User: How can a binder cover a helical surface where oily side chains lie among charged ones, without stranding those charges away from water? The target is a bacterial metal-sensitive transcriptional repressor.

Target sequence: MSTHTSHPDIIKRLKRAAGHLKSTIDMLESDRECLEIVQQLQAVEKAIANAKKVLVHDHIDHCLENAVKKGSRNSGEIVSEFKEITKYL

Starting minibinder: SLEEEIRELSEIQEEYMRRLRERYRRRRAAAAGEGEDVLEEIDEDFEEDVRFMMSLTAEVLSIVIPLSA

Backbone model:
Amino acid sequence: MSTHTSHPDIIKRLKRAAGHLKSTIDMLESDRECLEIVQQLQAVEKAIANAKKVLVHDHIDHCLENAVKKGSRNSGEIVSEFKEITKYL
Amino acid sequence: SLEEEIRELSEIQEEYMRRLRERYRRRRAAAAGEGEDVLEEIDEDFEEDVRFMMSLTAEVLSIVIPLSA
Repeated sequence: MSTHTSHPDIIKRLKRAAGHLKSTIDMLESDRECLEIVQQLQAVEKAIANAKKVLVHDHIDHCLENAVKKGSRNSGEIVSEFKEITKYL
Repeated sequence: SLEEEIRELSEIQEEYMRRLRERYRRRRAAAAGEGEDVLEEIDEDFEEDVRFMMSLTAEVLSIVIPLSA
């Protein structure tokens, strides 16, 4: 049985970023200055990128856990999946 | 084979590092004239991304090595 112990933390990070993005949308609707809005968008992008890193790390840990449990000879599949995931980082 | 998988991991890391250097080169160039604090934050983010990729590659390698013989 495998667990994703980082998922609650990832969800929390994404919910914060979503709230921050909604606040940024309100700024745009209120005609706030472009520089202020761009700065908030950059902070949101960084928060999402950090959540993505945690998610990828959790996935690799899950792959290691499964390999140990199953005595797996699927290292080629793990390397292939890692190759695909790194395209999004 | 182990040798092929290690070679592939090296290629993945090299390609990621190439993309990362270009991304941060562009960010640094775009931030020219914004002051040392901004440039330092960009450089710190780059170093953090490098450490992240090295850590992931090491974890994948730890899976590859014990499973390949």

Reply: It generally needs to match nonpolar shapes while leaving polar groups a partner or access to water. Every structure and binding effect here is inferred by computation, not measured. Each step is compared with the working design, the best so far.

User: What does E8H+F52L do? Binder E8 touches target V79, and F52 lies against target K53 and L89.

Reply: Predicted binding is about the same, so neither change stays. H8 only grazes target V79, and L52 keeps just target K53, suggesting that the lost contacts are dispensable.

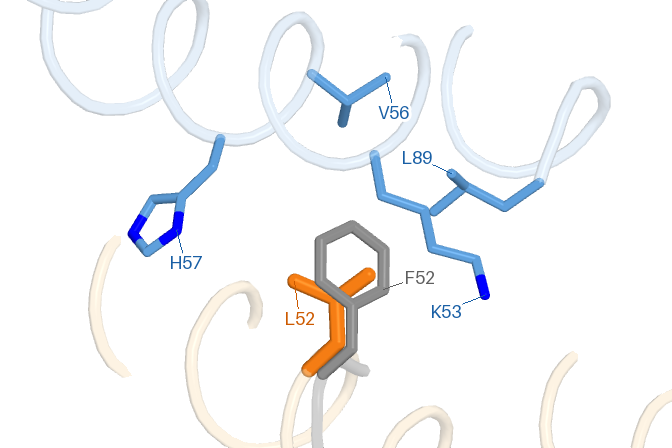
F52L is shown with target K53, V56, H57 and L89, with the old side chain gray, the new orange and target residues blue. Only one of the repeated predictions is pictured each time, with dashes for its possible hydrogen bonds; the text goes by what most predictions agree on, which may be fewer bonds.

User: And V60M? Binder V60 meets target I60 and F82.

Reply: It is predicted to bind better and becomes the working design. Methionine keeps both contacts and adds target I78 and V79, probably because its long, flexible chain fills more of this nonpolar patch.

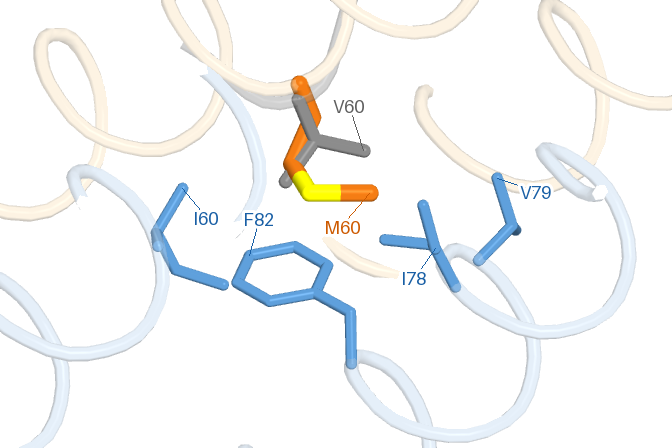
V60M is shown with target I60, I78, V79 and F82.

User: What about L56F? Binder L56 rests against target H57, I60 and F82.

Reply: A large predicted loss, so leucine stays. The ring trades target H57 for V56 and L89, while binder F52 loses target L89 and binder M53 loses target F82. Its bulk may displace these neighbors.

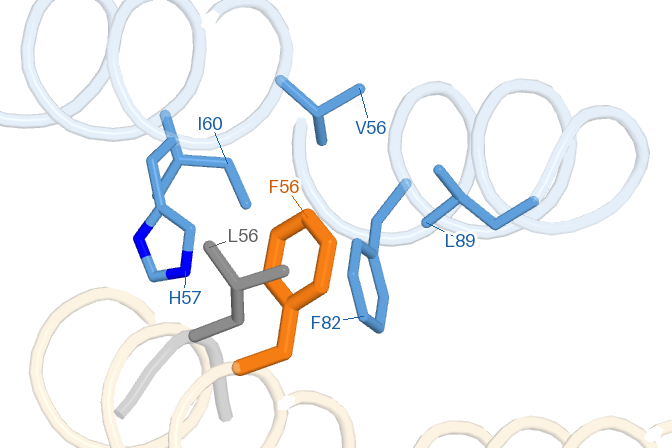
L56F is shown with target V56, H57, I60, F82 and L89.

User: R19S+L67S? Binder R19 hydrogen-bonds to the backbone of target T86; L67 has no lasting contact.

Reply: The pair is computed to be roughly neutral and is set aside. Neither serine holds a target contact, so that hydrogen bond seems to contribute little.

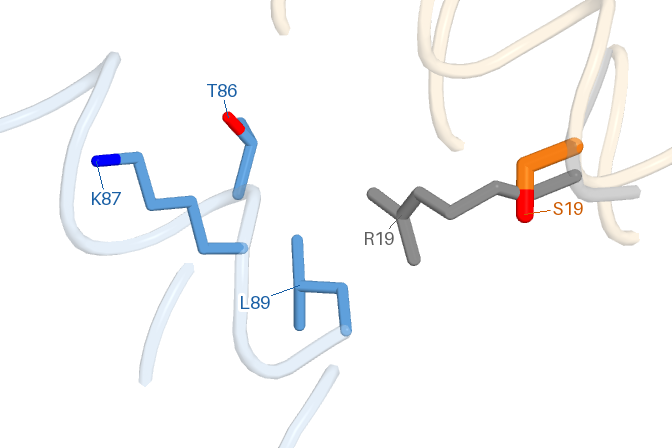
R19S is shown with target T86, K87 and L89.

User: How does L56N+I63W fare? Binder L56 touches target H57, I60 and F82, and I63 touches target C63, L64 and I78.

Reply: It is predicted to bind far worse and is dropped. No reliable bound arrangement emerges. Burying a polar amide or crowding in tryptophan could each be responsible.

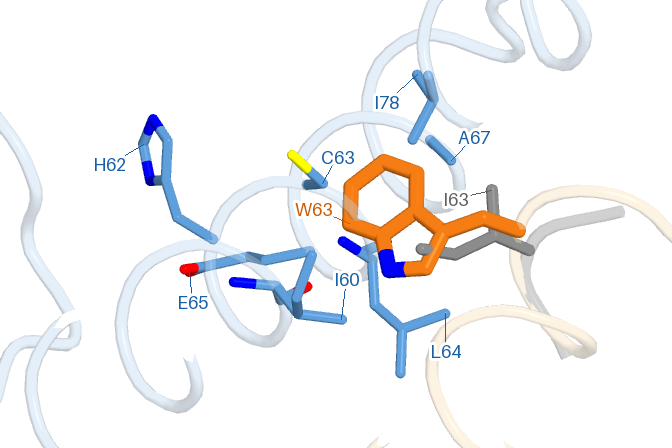
I63W, overlaid on the earlier design's pose, is shown with target I60, C63, L64, A67 and I78.

User: S62Y+L67K? Binder S62 grazes target L64, while L67 has no steady partner.

Reply: This is a predicted gain, and both changes carry forward. Y62 and binder E59 settle against target L64, while K67 stays free. Covering that leucine may outweigh losing binder E59's hydrogen bond to target H57 and binder M53's contact with target F82, though neither change can be credited alone.

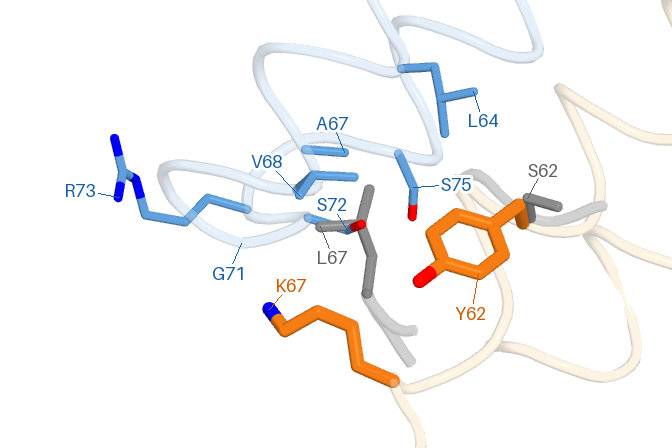
S62Y+L67K is shown with target L64, A67, V68, S72 and S75.

User: Consider S55E+L56A+E59L. Binder S55 brushes target H57; L56 touches target H57, I60 and F82; E59 meets target I60 and L64, near the target's like-charged D61.

Reply: The step is computed to be strongly unfavorable and is discarded. E55 has no stable partner, A56 keeps only target F82, and L59 only target L64. Binder D45 also loses its salt bridge to target K46. Lost packing probably outweighs any relief of repulsion.

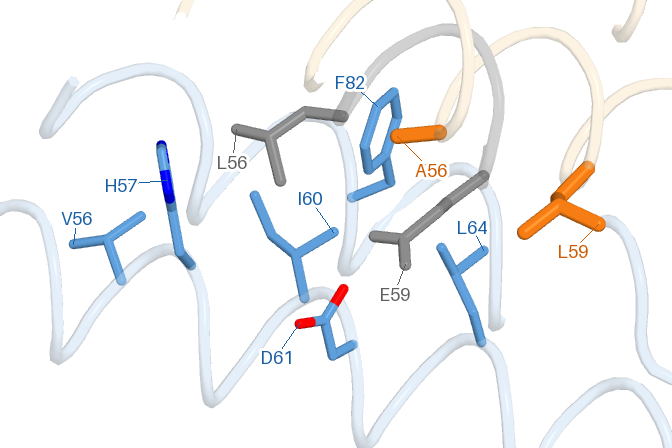
L56A+E59L is shown with target H57, I60, D61, L64 and F82.

User: E5Q+F52D+E59F? Binder E5 hydrogen-bonds to target S75 and the G76 backbone, and touches target V79. F52 meets target K53 and L89; E59 meets target I60 and L64.

Reply: Predicted binding is much weaker, so the working design stands. The variant cannot be placed reliably, leaving no contacts to explain the loss.

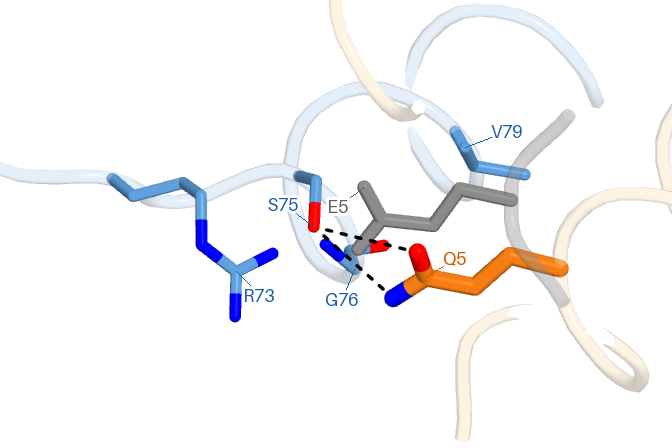
E5Q is shown with target R73, S75, G76 and V79.

User: And E4D? Binder E4 makes no persistent target contact.

Reply: Predicted binding hardly moves, and E4 remains. Aspartate also lacks a partner, as might be expected of a shorter side chain with the same charge.

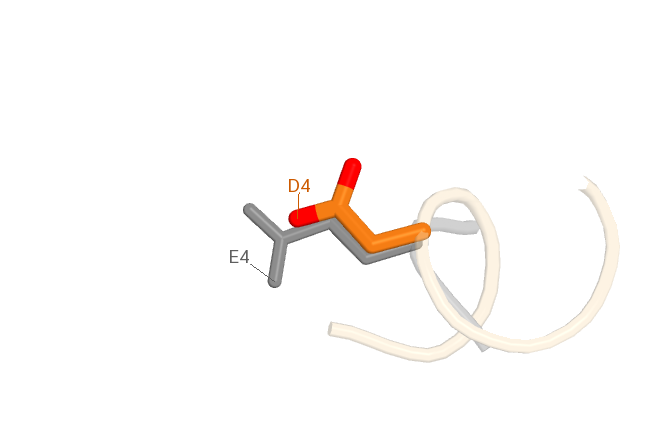
E4D is shown with no target residue near enough to draw.

User: What of E5A, at the glutamate that meets target S75, G76 and V79?

Reply: It is predicted to bind more weakly and is not kept. Alanine merely brushes target V79 and cannot make glutamate's hydrogen bonds, which likely help secure this end of the binder's first helix.

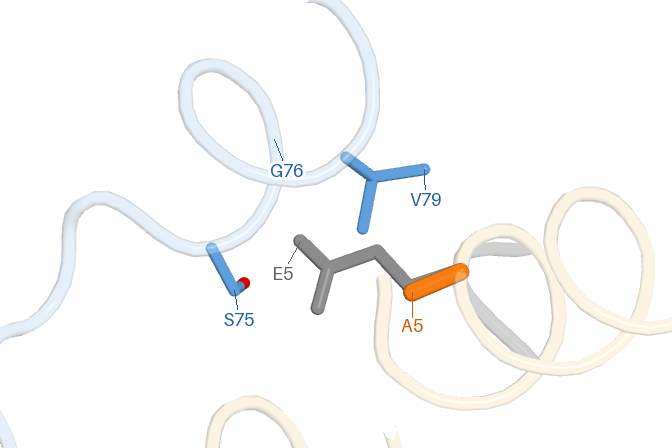
E5A is shown with target S75, G76 and V79.

User: D49Y+Y62V+I63E? Binder D49 forms a salt bridge with target K53, and Y62 covers target L64. I63 touches target C63, L64, A67 and I78, its backbone hydrogen-bonding to target S72.

Reply: A large predicted loss rules these out, and the binder finds no dependable placement. Putting a charge among I63's nonpolar partners is a plausible cause, but the other changes may contribute.

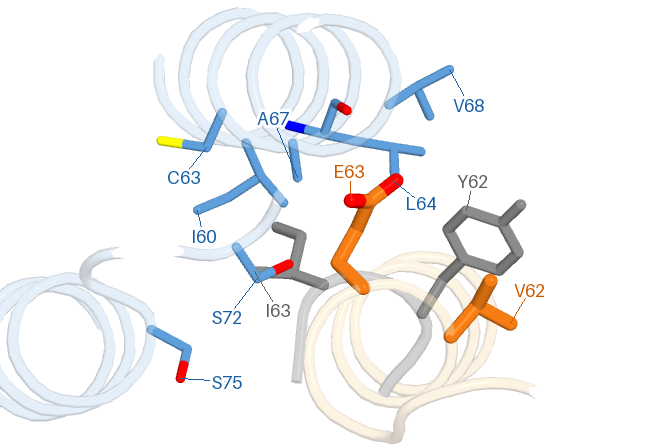
Y62V+I63E, overlaid on the earlier design's pose, is shown with target C63, L64, A67 and S72.

User: How about M60I? Binder M60 spans target I60, I78, V79 and F82.

Reply: It is predicted to bind worse, so methionine stays. Isoleucine retains all but target V79. Its shorter reach probably costs more than is recovered by a new salt bridge from binder E41 to target K46 and by binder M53 touching target F82.

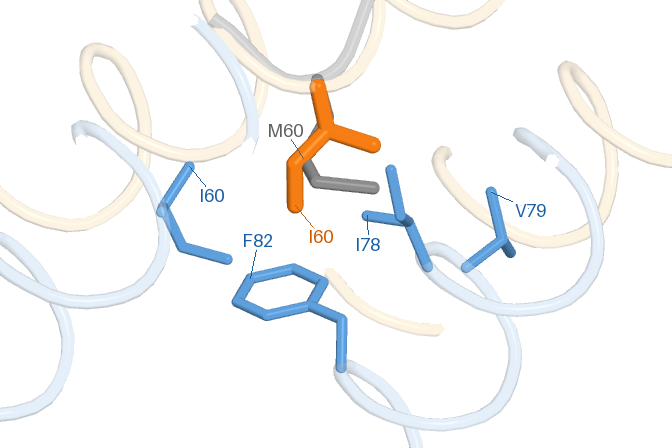
M60I is shown with target I60, I78, V79 and F82.

User: E5I+I12Q+Y62W? Binder E5 bonds to target S75 and G76, I12 lies against target F82, K83 and T86, and Y62 covers target L64.

Reply: Together they are computed to be very unfavorable, and none is kept. I5 loses the hydrogen bonds, while Q12 bonds to target T86 but leaves target F82. Those losses may overwhelm W62's added contact with target V68.

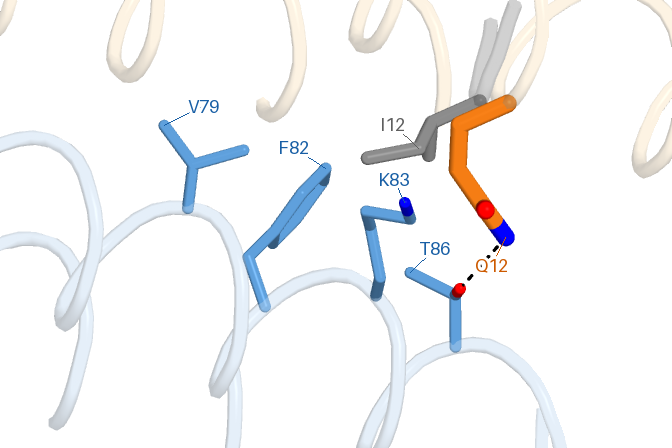
I12Q is shown with target V79, F82, K83 and T86.

User: And E5R+L9Q? Binder E5 engages target S75, G76 and V79; L9 touches target V79 and F82.

Reply: This variant is predicted to bind far more weakly and is dropped. R5 keeps only a hydrogen bond to target S75, and Q9 touches only target F82. Both leave target V79, so poorer coverage there may contribute.

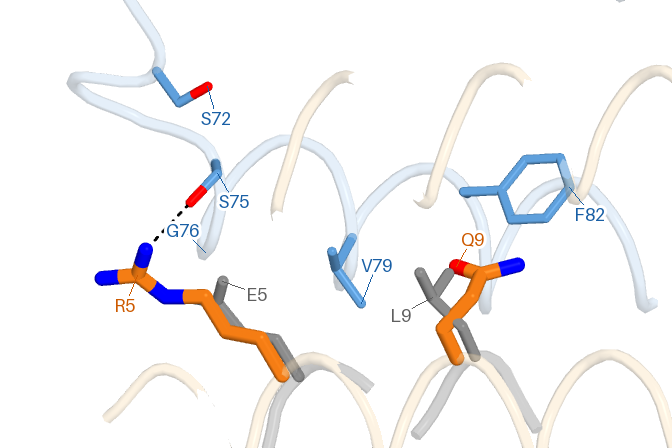
E5R+L9Q is shown with target S75, G76, V79 and F82.

User: What happens with M60V, returning to valine where methionine touches target I60, I78, V79 and F82?

Reply: The reversal is a predicted loss, so M60 remains. Valine gives up target I78 and V79, and contacts gained elsewhere apparently do not compensate. Reach again seems to matter.

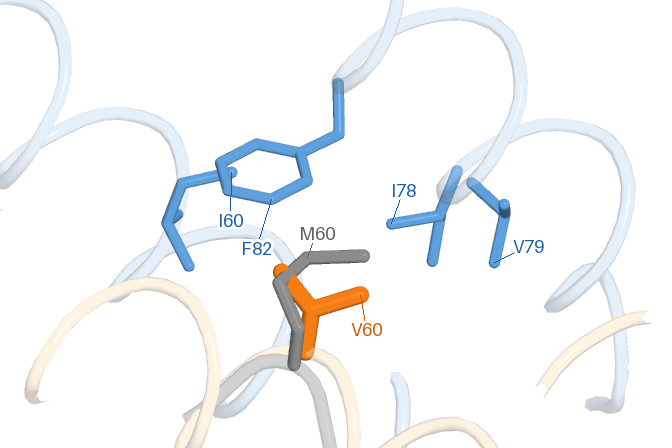
M60V is shown with target I60, I78, V79 and F82.

User: L9I? Binder L9 sits against target V79 and F82.

Reply: Computed binding is essentially unchanged, and leucine is retained. Isoleucine keeps only target V79, perhaps tolerable because other binder residues still cover target F82.

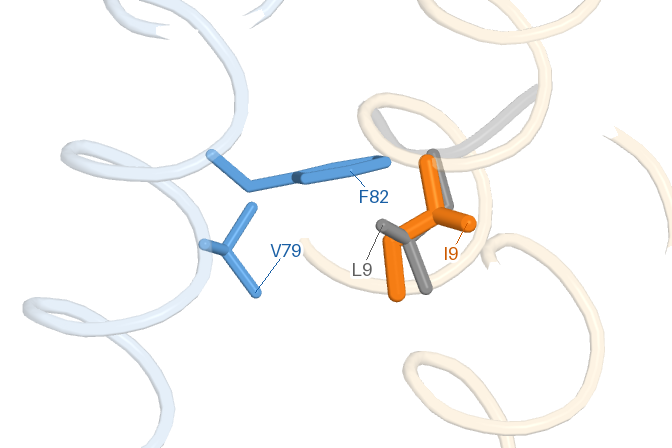
L9I is shown with target V79 and F82.

User: What about S10G+Y62L+P66I? Binder S10 and P66 have no steady target partners, and Y62 covers target L64.

Reply: It is predicted to bind more tightly and becomes the working design. G10 makes no contact, L62 keeps target L64, and I66 reaches target A67 and V68. Binder K67 now engages target A67 and S72, and binder E41 pairs with target K46. Extending the nonpolar face of the second helix may help, but no change is isolated.

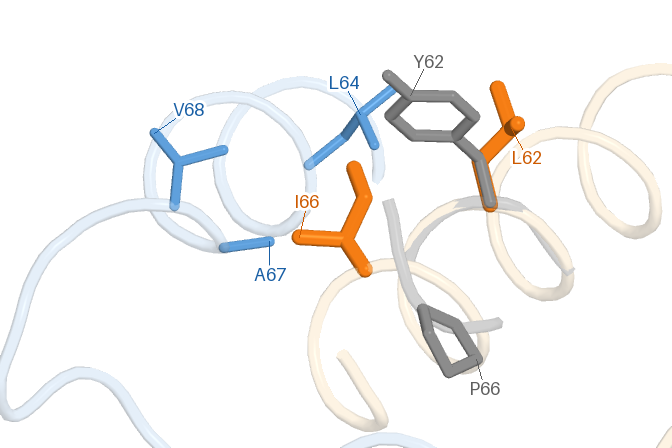
Y62L+P66I is shown with target L64, A67 and V68.

User: And L56A alone? Binder L56 still touches target H57, I60 and F82.

Reply: It is computed to be unfavorable, so leucine stays. Alanine reaches only target F82, while binder I63 loses target I78 and binder I66 loses target V68. The small side chain probably leaves a gap that unsettles packing along the helix.

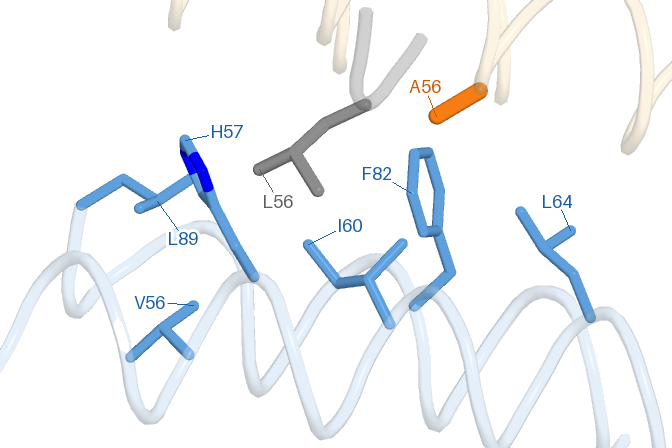
L56A is shown with target V56, H57, I60 and F82.

User: Which design is best overall?

Reply: The one carrying S10G+V60M+S62L+P66I+L67K, which is predicted to bind far better than the start, with a confidently modelled interface.

Final sequence: SLEEEIRELGEIQEEYMRRLRERYRRRRAAAAGEGEDVLEEIDEDFEEDVRFMMSLTAEMLLIVIIKSA

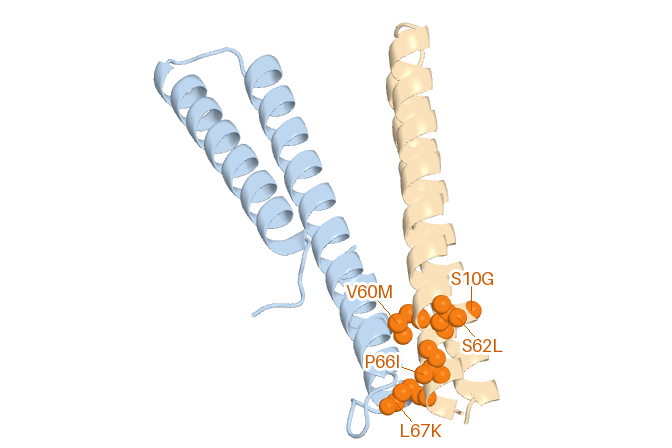
The final complex shows the target pale blue, the binder pale orange and side chains that differ from the start as orange spheres.

User: What does this target want from a binder?

Reply: The predictions favor a fitted nonpolar face over target I60, L64, I78, V79 and F82. At its center, binder position 56 favors leucine over smaller alanine or bulkier phenylalanine, and position 60 favors methionine's reach over valine or isoleucine. Binder position 9 accepts leucine or isoleucine. Binder I12, L62, I63 and I66 extend that face, though their support comes only from combined changes.

At the rim, the predictions favor binder E5 hydrogen-bonding to target S75 and G76. Binder E41, D45 and D49 offer acidic partners to target K46 and K53, with their individual value unresolved. Avoid shortening the central side chains, crowding position 56 or removing E5's hydrogen bonds. Less certainly, avoid polar or charged replacements at binder positions 9, 12, 56 and 63, which appear only in combinations with large predicted losses.